Client: What surface does this nanobody cover on its target, a scramblase from Actinomadura?

The target sequence: MSTLYTAPLLRVHKGSVTDAHGTPLATVRDRGGAGWRGALDAVNPGAASGFARAVDVLDPWNRPLFAVARDSSHLRRAVTHVLRPDGAQLGSVGMDSRRGRPFYPIHDPYGTHVGEVRPVGPRKGAGGQDGGAGVAGLAGQALRKAARGVQSLVFGGTFDITDRIGTVHGRIDCEWPATKDEPYTVAFQPGTPEPLRFLGLASALALDVVRGLGS

The starting binder: EVQLVESGGGVVQPGGSLRLSCAASGFFIEKYQLYWYRQAAGIERELIAAILLGDFLLYVDSVKGRFTISRDNSENTMYLQMNSLRAEDTGLYYCARNRKGGRPSALDGFALSWGQGTLVTVSS

Folding the sequences together gives this model.
């Protein structure tokens, strides 16, 4: 029997997380709306006011497993925190770029770099994935509006989860733009080391939070 | 029309080997995520291996080291090489492909396209 932390393939759609067979493993629930408080307030009362976006990951019985919360800073070094329900830090995911390509470095709670989430492959043009309406539609609209040869940089909906030396342990495959409303998959190789397996999972289940995509 | 046809199943002794094929038509296999599932009697289908975009290979623990997934783009065929077979590997083996494009309906965001299955029996 697979669990959230052992399943080799996870399916995510509208916050529902299942294994490859459709067995419920978790729910990702937005903390949006007025008055929501969570594990972040338990650590530092009022801390929730400092986060731009947060989600809770719940088990199939609606018990909290962990939270993912992006700070409200608009600075280039915006950080997404992975937190226990009691507010203890389990790690963090940053936002950075390398040669014009975004990547999301993962650190453990002691600040040690453990790996990263990064987009895969070259920039996709207007027909991206086999004519997929999501990516092609957005890129096509941008190109039509631009009219001047300006091309949108479209990183496909595919991301690697790597360790510190660049070894690929996981794969996220989703439509662009990546949001909790689009169906996507998350895969991990057997033997993916901790804490990369867990923090990579948290990044993948809250990918829109990590990437700074709005609601 | 999208079609996936499995072949290569049969009866084999424990410790033996089989190679399954999944011949595809109606699409180019290198453009899709491809899966092998198996179904033992009385059990739901289970994922056992996948080849994802960019040749990211995935195996479940129970088959890692014994099974090898591959594809041949010129033959438009995916393969599953099964070595060191065990009695618990007995079942119907299905290949599958993801669906691409657009927003799926709310009822089935993860529908796969399936083959008909090929039977593998591991017995003395």
């Amino acid at each position: 029997m697979s669990t959230l932390y052992t399943a080799p393939l996870l399916r995510v759609h509208k916050g529902s997380v299942t294994d490859a067979h459709g067995t419920p493993l978790a729910t990702v629930r937005d903390r949006g709306g007025a008055g929501w408080r969570g594990a972040l307030d338990a650590v530092n009362p009022g801390a929730a006011s400092g986060f731009a976006r947060a989600v809770d990951v719940l088990d199939p019985w609606n018990r909290p497993l962990f939270a993912v919360a992006r700070d409200s800073s608009h600075l280039r070094r915006a950080v997404t925190h992975v937190l226990r329900p009691d507010g203890a830090q389990l790690g963090s995911v940053g936002m950075d770029s390398r040669r014009g390509r975004p990547f999301y470095p993962i650190h453990d709670p002691y600040g040690t770099h453990v790996g990263e989430v990064r987009p895969v492959g070259p920039r996709k043009g207007a027909g991206g994935q086999d004519g997929g309406a999501g990516v092609a539609g957005l890129a096509g609209q941008a190109l039509r509006k631009a009219a001047r040869g300006v091309q949108s940089l479209v990183f496909g909906g595919t991301f690697d989860i790597t360790d510190r030396i660049g070894t690929v342990h996981g794969r996220i495959d989703c439509e662009w733009p990546a949001t909790k409303d689009e169906p996507y998959t998350v895969a991990f190789q057997p033997g993916t080391p901790e804490p990369l397996r867990f923090l990579g999972l948290a990044s993948a289940l809250a990918l829109d939070v990590v990437r700074g995509l709005g609601s | 029309e999208v079609q996936l046809v499995e072949s290569g199943g049969g009866v084999v002794q424990p410790g033996g080997s089989l190679r399954l094929s999944c011949a595809a038509s109606g699409f180019f296999i290198e453009k899709y995520q491809l899966y092998w599932y198996r179904q033992a009697a009385g059990i739901e289908r289970e994922l056992i291996a996948a080849i994802l975009l960019g040749d990211f290979l995935l195996y479940v623990d129970s088959v890692k080291g014994r099974f090898t997934i591959s594809r041949d783009n010129s033959e438009n065929t995916m393969y599953l090489q099964m070595n060191s077979l065990r009695a618990e590997d007995t079942g119907l083996y299905y290949c599958a492909r993801n669906r691409k494009g657009g927003r799926p309906s709310a009822l089935d965001g993860f529908a796969l396209s399936w083959g008909q299955g090929t039977l593998v029996t591991v017995s003395s």

Consultant: It covers several strands and adjoining loops, mainly using CDR2, CDR3 and framework residues. Every structure and binding outcome here is a computational prediction, and none has been measured. Numbering is sequential along each chain, not by an antibody scheme.

Client: Good or bad for binding: the binder swaps K100H+F110D?

Consultant: Very bad, by prediction. In CDR3, K100 has no stable contact, but F110 lies against target R11, V12, H13, P183, Y184 and T185. The mutant cannot be placed reliably. Replacing that broad ring with a small carboxylate is the likelier cause, though the swaps aren't tested separately.

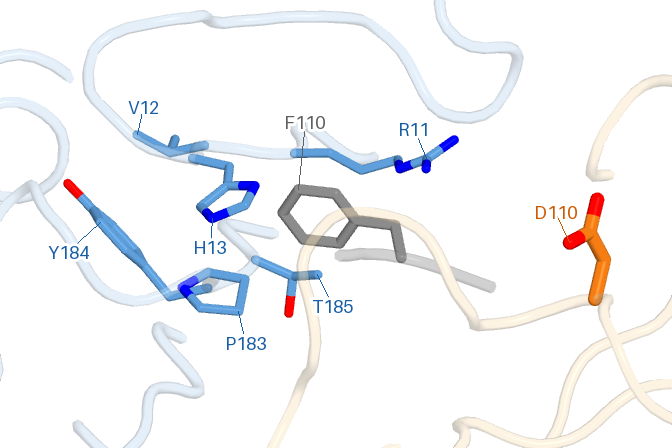
Binder F110D near target R11, V12, H13 and P183 to T185, with the old side chain gray, the new one orange and target residues blue. Dashes in these pictures mark polar contacts in a single prediction; some don't hold up in repeat predictions, and the text doesn't count them.

Client: What happens to binding in the R103D+G109P mutant?

Consultant: It is predicted to go up, making this the running best. In CDR3, D103 gives up a salt bridge to target E182, while P109 rests against target H13 and P183, which glycine only grazes. Some packing by binder Y37, P104 and F110 is lost. Proline's added surface and stiffness may outweigh those losses, but either swap could be responsible.

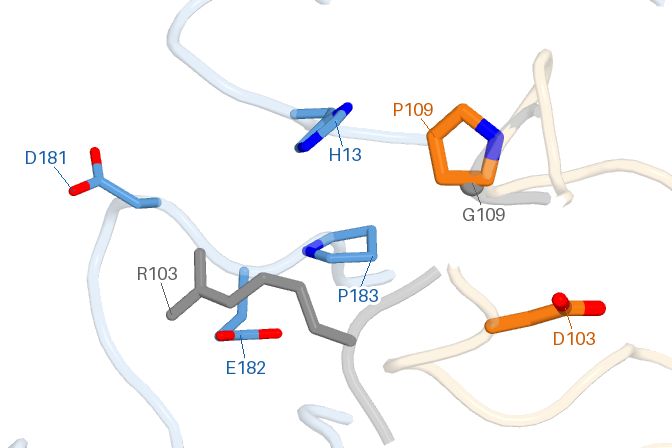
Binder R103D+G109P with target H13, D181, E182 and P183.

Client: Would F56R+L57N bind any differently from the running best?

Consultant: Yes, far more weakly in the model, with no dependable binding arrangement. In CDR2, F56 covers target V168 through R171 and Q189, and L57 hydrogen-bonds through its backbone to Q189. Asparagine could in principle keep that bond, so I suspect the loss of the ring and the new positive charge beside target R171.

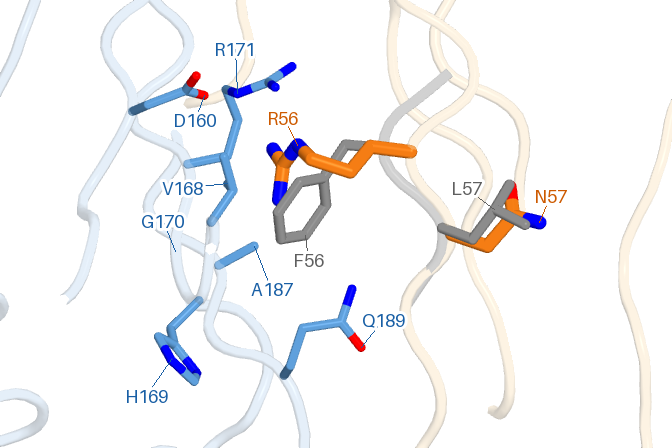
Binder F56R+L57N with target V168 to R171 and Q189.

Client: Does binding survive F56W+F110D intact?

Consultant: No, it is predicted to weaken sharply, and the binder's position becomes uncertain. Tryptophan keeps position 56 aromatic but needs more room, while aspartate again removes the ring lying over target R11, V12, H13 and P183. Since F110D also appears in an earlier loss, this says little about tryptophan alone.

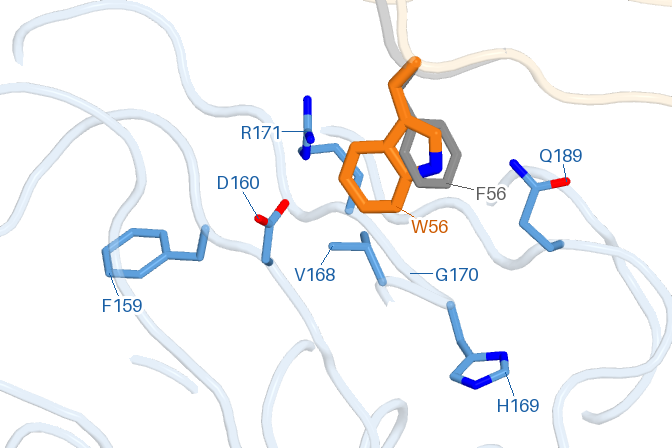
Binder F56W with target V168 to R171 and Q189.

Client: I'd welcome your opinion on whether G101N+F110E pushes affinity up or down.

Consultant: Far down, as computed, with no trustworthy complex. Binder G101 only brushes target E175. Glutamate at 110 reaches farther than aspartate and might seem a partner for target R11, but the result suggests that charge cannot replace the ring's packing. Losing glycine's flexibility may contribute too.

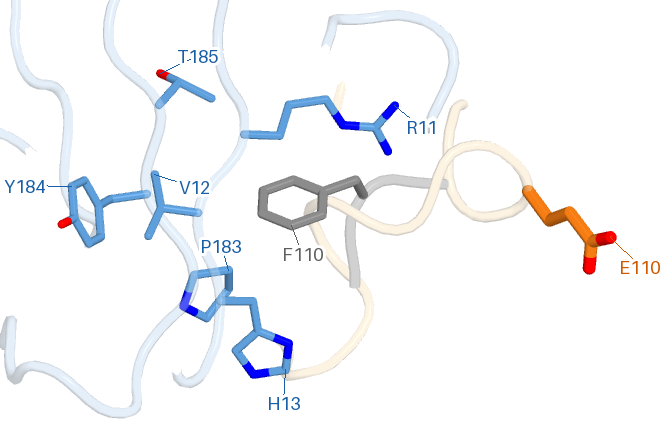
Binder F110E with target R11, V12, H13 and P183 to T185.

Client: Is L58H+P109Q good or bad for binding?

Consultant: Predicted to be very bad. Binder L58 nestles against target P8, L9 and A187, and binder P109 against target H13 and P183. The mutant finds no convincing fit, perhaps because both swaps bring polar groups into largely nonpolar contacts.

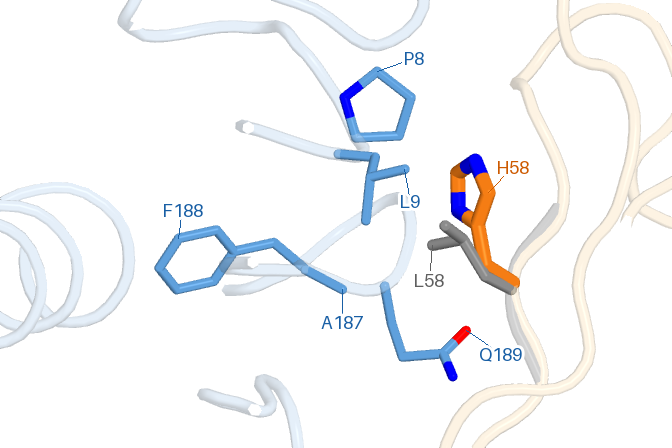
Binder L58H with target P8, L9 and A187.

Client: What becomes of binding with L58F+F110G?

Consultant: It is expected to fall steeply, and no clear placement emerges. Phenylalanine keeps position 58 hydrophobic but changes its shape beside target L9 and A187. Glycine strips away the whole side chain at 110 and may loosen CDR3. Either could hurt.

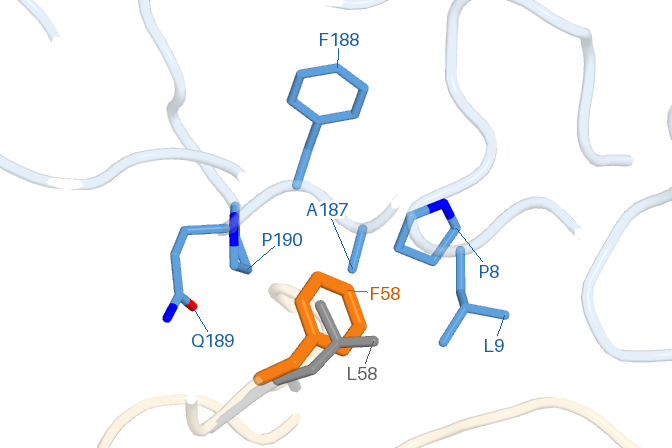
Binder L58F with target P8, L9 and A187 to P190.

Client: Would G54Y+P104S leave the binder holding the target any differently?

Consultant: Yes, far more strongly by prediction, so both swaps join the running best. In CDR2, G54 hardly reaches target R171, whereas Y54 spreads across target V120, G121 and T158. Binder L52 also gains packing against target R171, and the backbone of binder G101 hydrogen-bonds to target E175. Position 104 has no lasting contact before or after, so the tyrosine's new surface is the plausible explanation, though serine could affect the loop.

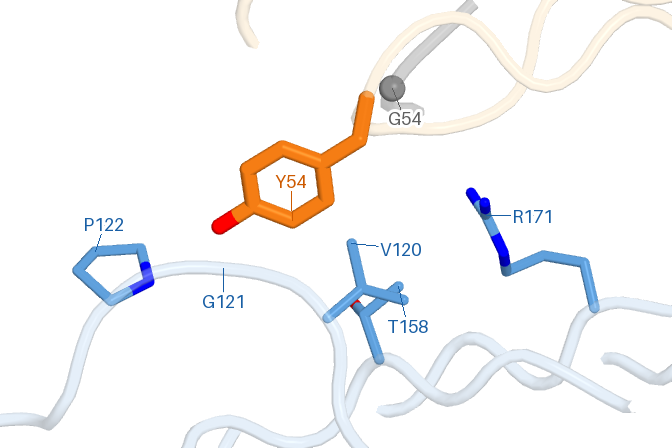
Binder G54Y with target V120, G121, P122, T158 and R171.

Client: Does binding come through L53F+L58Y intact?

Consultant: No, modelled binding weakens greatly, leaving no reliable structure. Binder L53 leans on target D173 and makes a backbone hydrogen bond to target R171, while binder L58 meets target P8, L9 and A187. Two larger, rigid rings may keep CDR2 from seating against these strands.

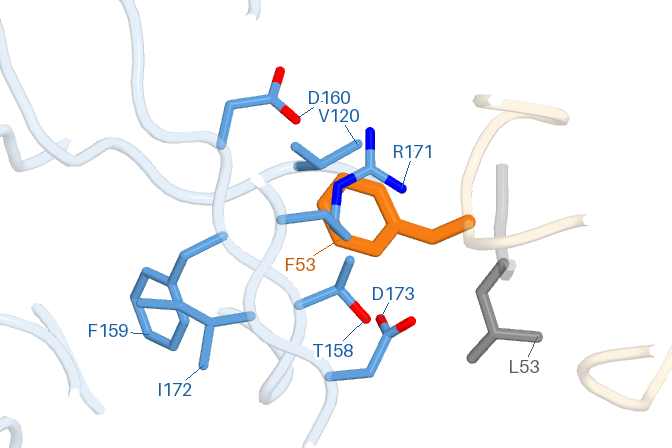
Binder L53F with target T158, R171 and D173.

Client: In your opinion, does L53R+G102F push affinity up or down?

Consultant: Up, the prediction says, and this becomes the running best. R53 keeps the backbone bond to target R171 and the packing against D173. It adds salt bridges to target D173 and E175 and a hydrogen bond to the backbone of C174. A long, positive side chain suits that acidic patch, apparently enough to offset contacts lost by binder L52, F56 and G101. Position 102 stays without a regular partner, although an indirect contribution is possible.

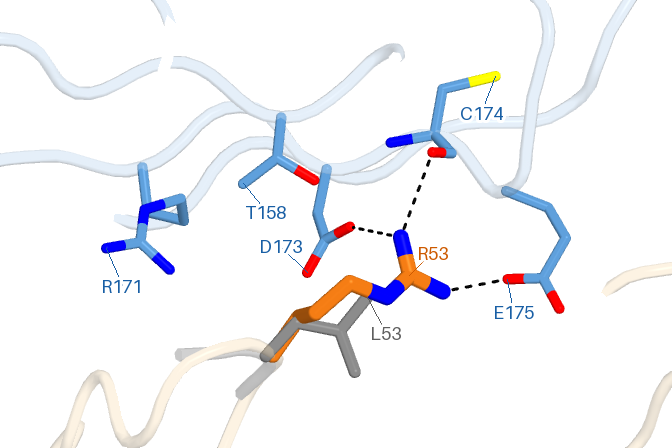
Binder L53R with target R171, D173, C174 and E175.

Client: Good or bad for binding: Y54F+A111P?

Consultant: Very bad, as modelled, with the docking left unresolved. Binder Y54 now covers target V120, G121, P122 and T158, and phenylalanine removes only its hydroxyl. Binder A111 has no consistent contact, so the contacts don't explain the drop. Proline might distort the backbone next to binder F110, or the hydroxyl may matter.

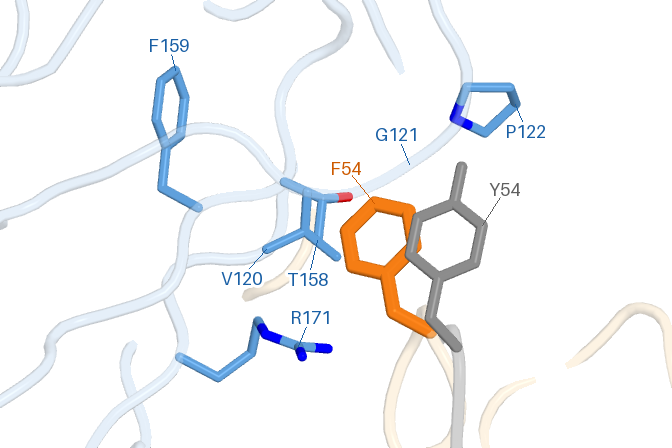
Binder Y54F with target V120, G121, P122 and T158.

Client: What happens to binding in the L58R+P109A mutant?

Consultant: It is predicted to drop a long way, without a credible binding geometry. Arginine brings charge and length to where leucine touches the nonpolar target residues L9 and A187. Alanine removes the proline ring from target H13 and P183. Both changes plausibly spoil packing.

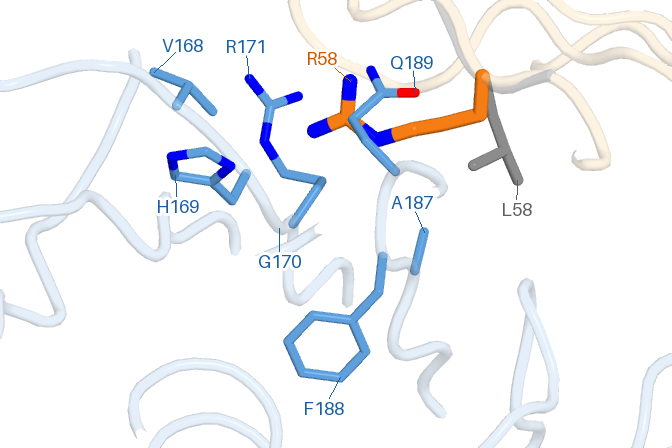
Binder L58R with target V168 to R171 and A187 to Q189.

Client: Would R53V+F56V bind any differently from the running best?

Consultant: Yes, much more weakly, by computation, and its placement is uncertain. Valine at 53 cannot form salt bridges with target D173 and E175. At 56 it is probably too short to span target V168, G170, R171 and Q189, despite being hydrophobic. Their shares of the loss can't be separated.

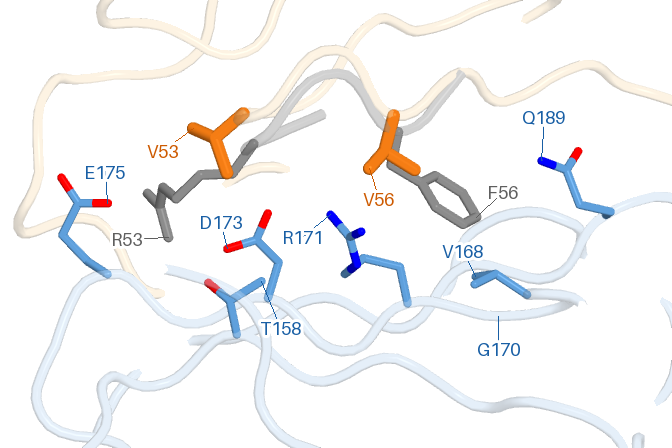
Binder R53V+F56V with target V168, G170, R171, D173, E175 and Q189.

Client: Does binding survive Y35W+Y54P intact?

Consultant: No, it is expected to weaken severely, and the model settles on no firm complex. In CDR1, Y35 only skims target L9, and tryptophan adds bulk there. Proline at 54 removes the aromatic ring from the target's V120 to P122 loop and may bend CDR2 beside binder R53.

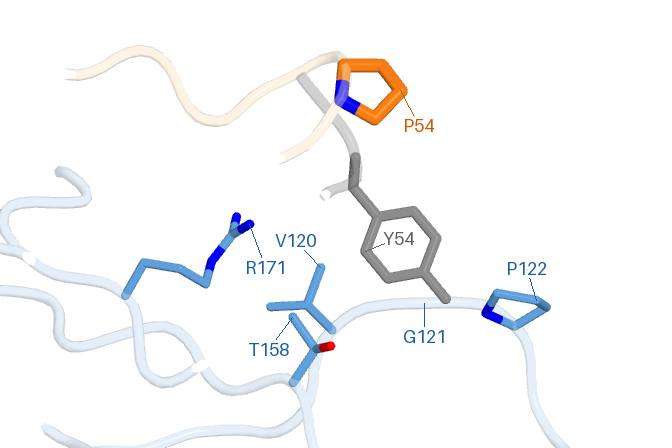
Binder Y54P with target V120, G121, P122 and T158.

Client: Which way would you say R99G+A111S pushes affinity?

Consultant: Far down, according to the prediction. Neither CDR3 position holds a steady contact before or after, so direct contacts offer no explanation. These residues may help shape the loop, but that is conjecture.

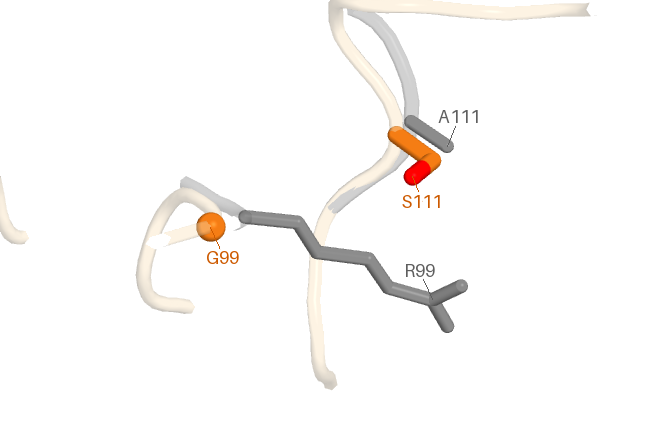
Binder R99G+A111S, with no target residue close enough to be drawn.

Client: Is L58F+Y59F good or bad for binding?

Consultant: Very bad, as computed. Binder F58 touches target P8 instead of L9 and A187, while position 59 remains marginal near target P190. Binder D108 loses its salt bridge to target R11. New hydrogen bonds, from binder Y37 to target R11 and from binder K64 to the backbone of target P190, apparently don't compensate. Leucine's shape may fit better than a ring, though Y59F could share the blame.

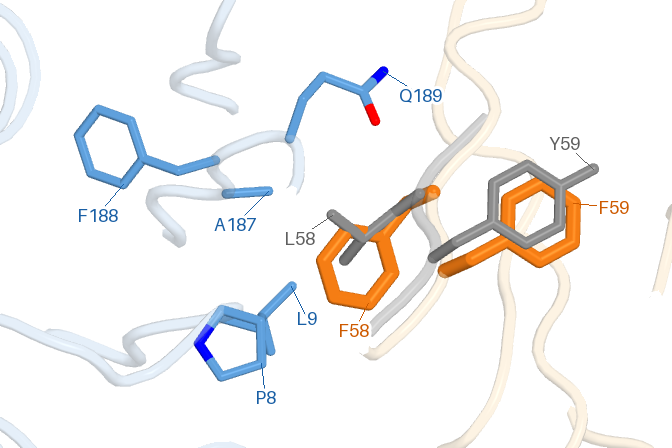
Binder L58F+Y59F with target P8, L9 and A187 to Q189.

Client: Which design comes out best overall?

Consultant: The one carrying L53R+G54Y+G102F+R103D+P104S+G109P. It is predicted to bind far better than the start, and its interface is modelled with confidence.

Its sequence: EVQLVESGGGVVQPGGSLRLSCAASGFFIEKYQLYWYRQAAGIERELIAAILRYDFLLYVDSVKGRFTISRDNSENTMYLQMNSLRAEDTGLYYCARNRKGFDSSALDPFALSWGQGTLVTVSS

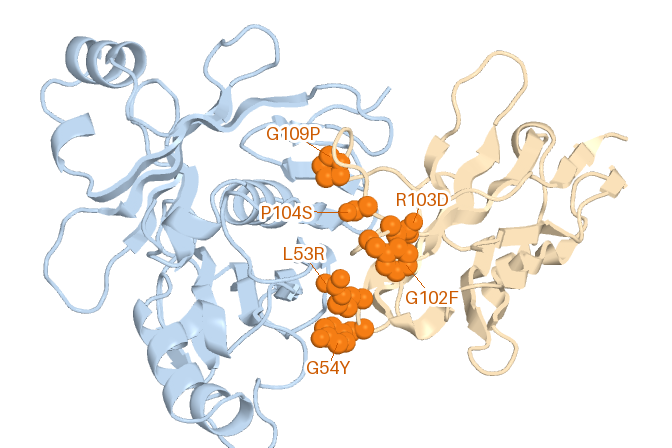
The whole final complex, with the target pale blue, the binder pale orange and side chains that differ from the start as orange spheres.

Client: So what does this target want from a binder?

Consultant: Every mutant pairs two swaps, so single-position preferences are inferences. In CDR2, the predictions favor arginine at 53 for target D173 and E175, tyrosine at 54 for the target's V120 to P122 loop, phenylalanine at 56 over target V168, G170 and R171, and leucine at 58 against target L9 and A187. Backbone hydrogen bonds from binder 53 and 57 reach target R171 and Q189.

In CDR3, they favor proline at 109 and phenylalanine at 110 on the patch around target H13 and P183, with binder D108 pairing with target R11. Binder framework residues Y37, R45 and L47 add contacts around target A20 and H21, though alternatives there are untested.

The predictions argue against acids or glycine at binder 110, polar or aromatic replacements at 58, and giving up the ring at 56. They also counsel care at binder 99 and 111, where a pair of swaps can cost a great deal without any steady contact with the target.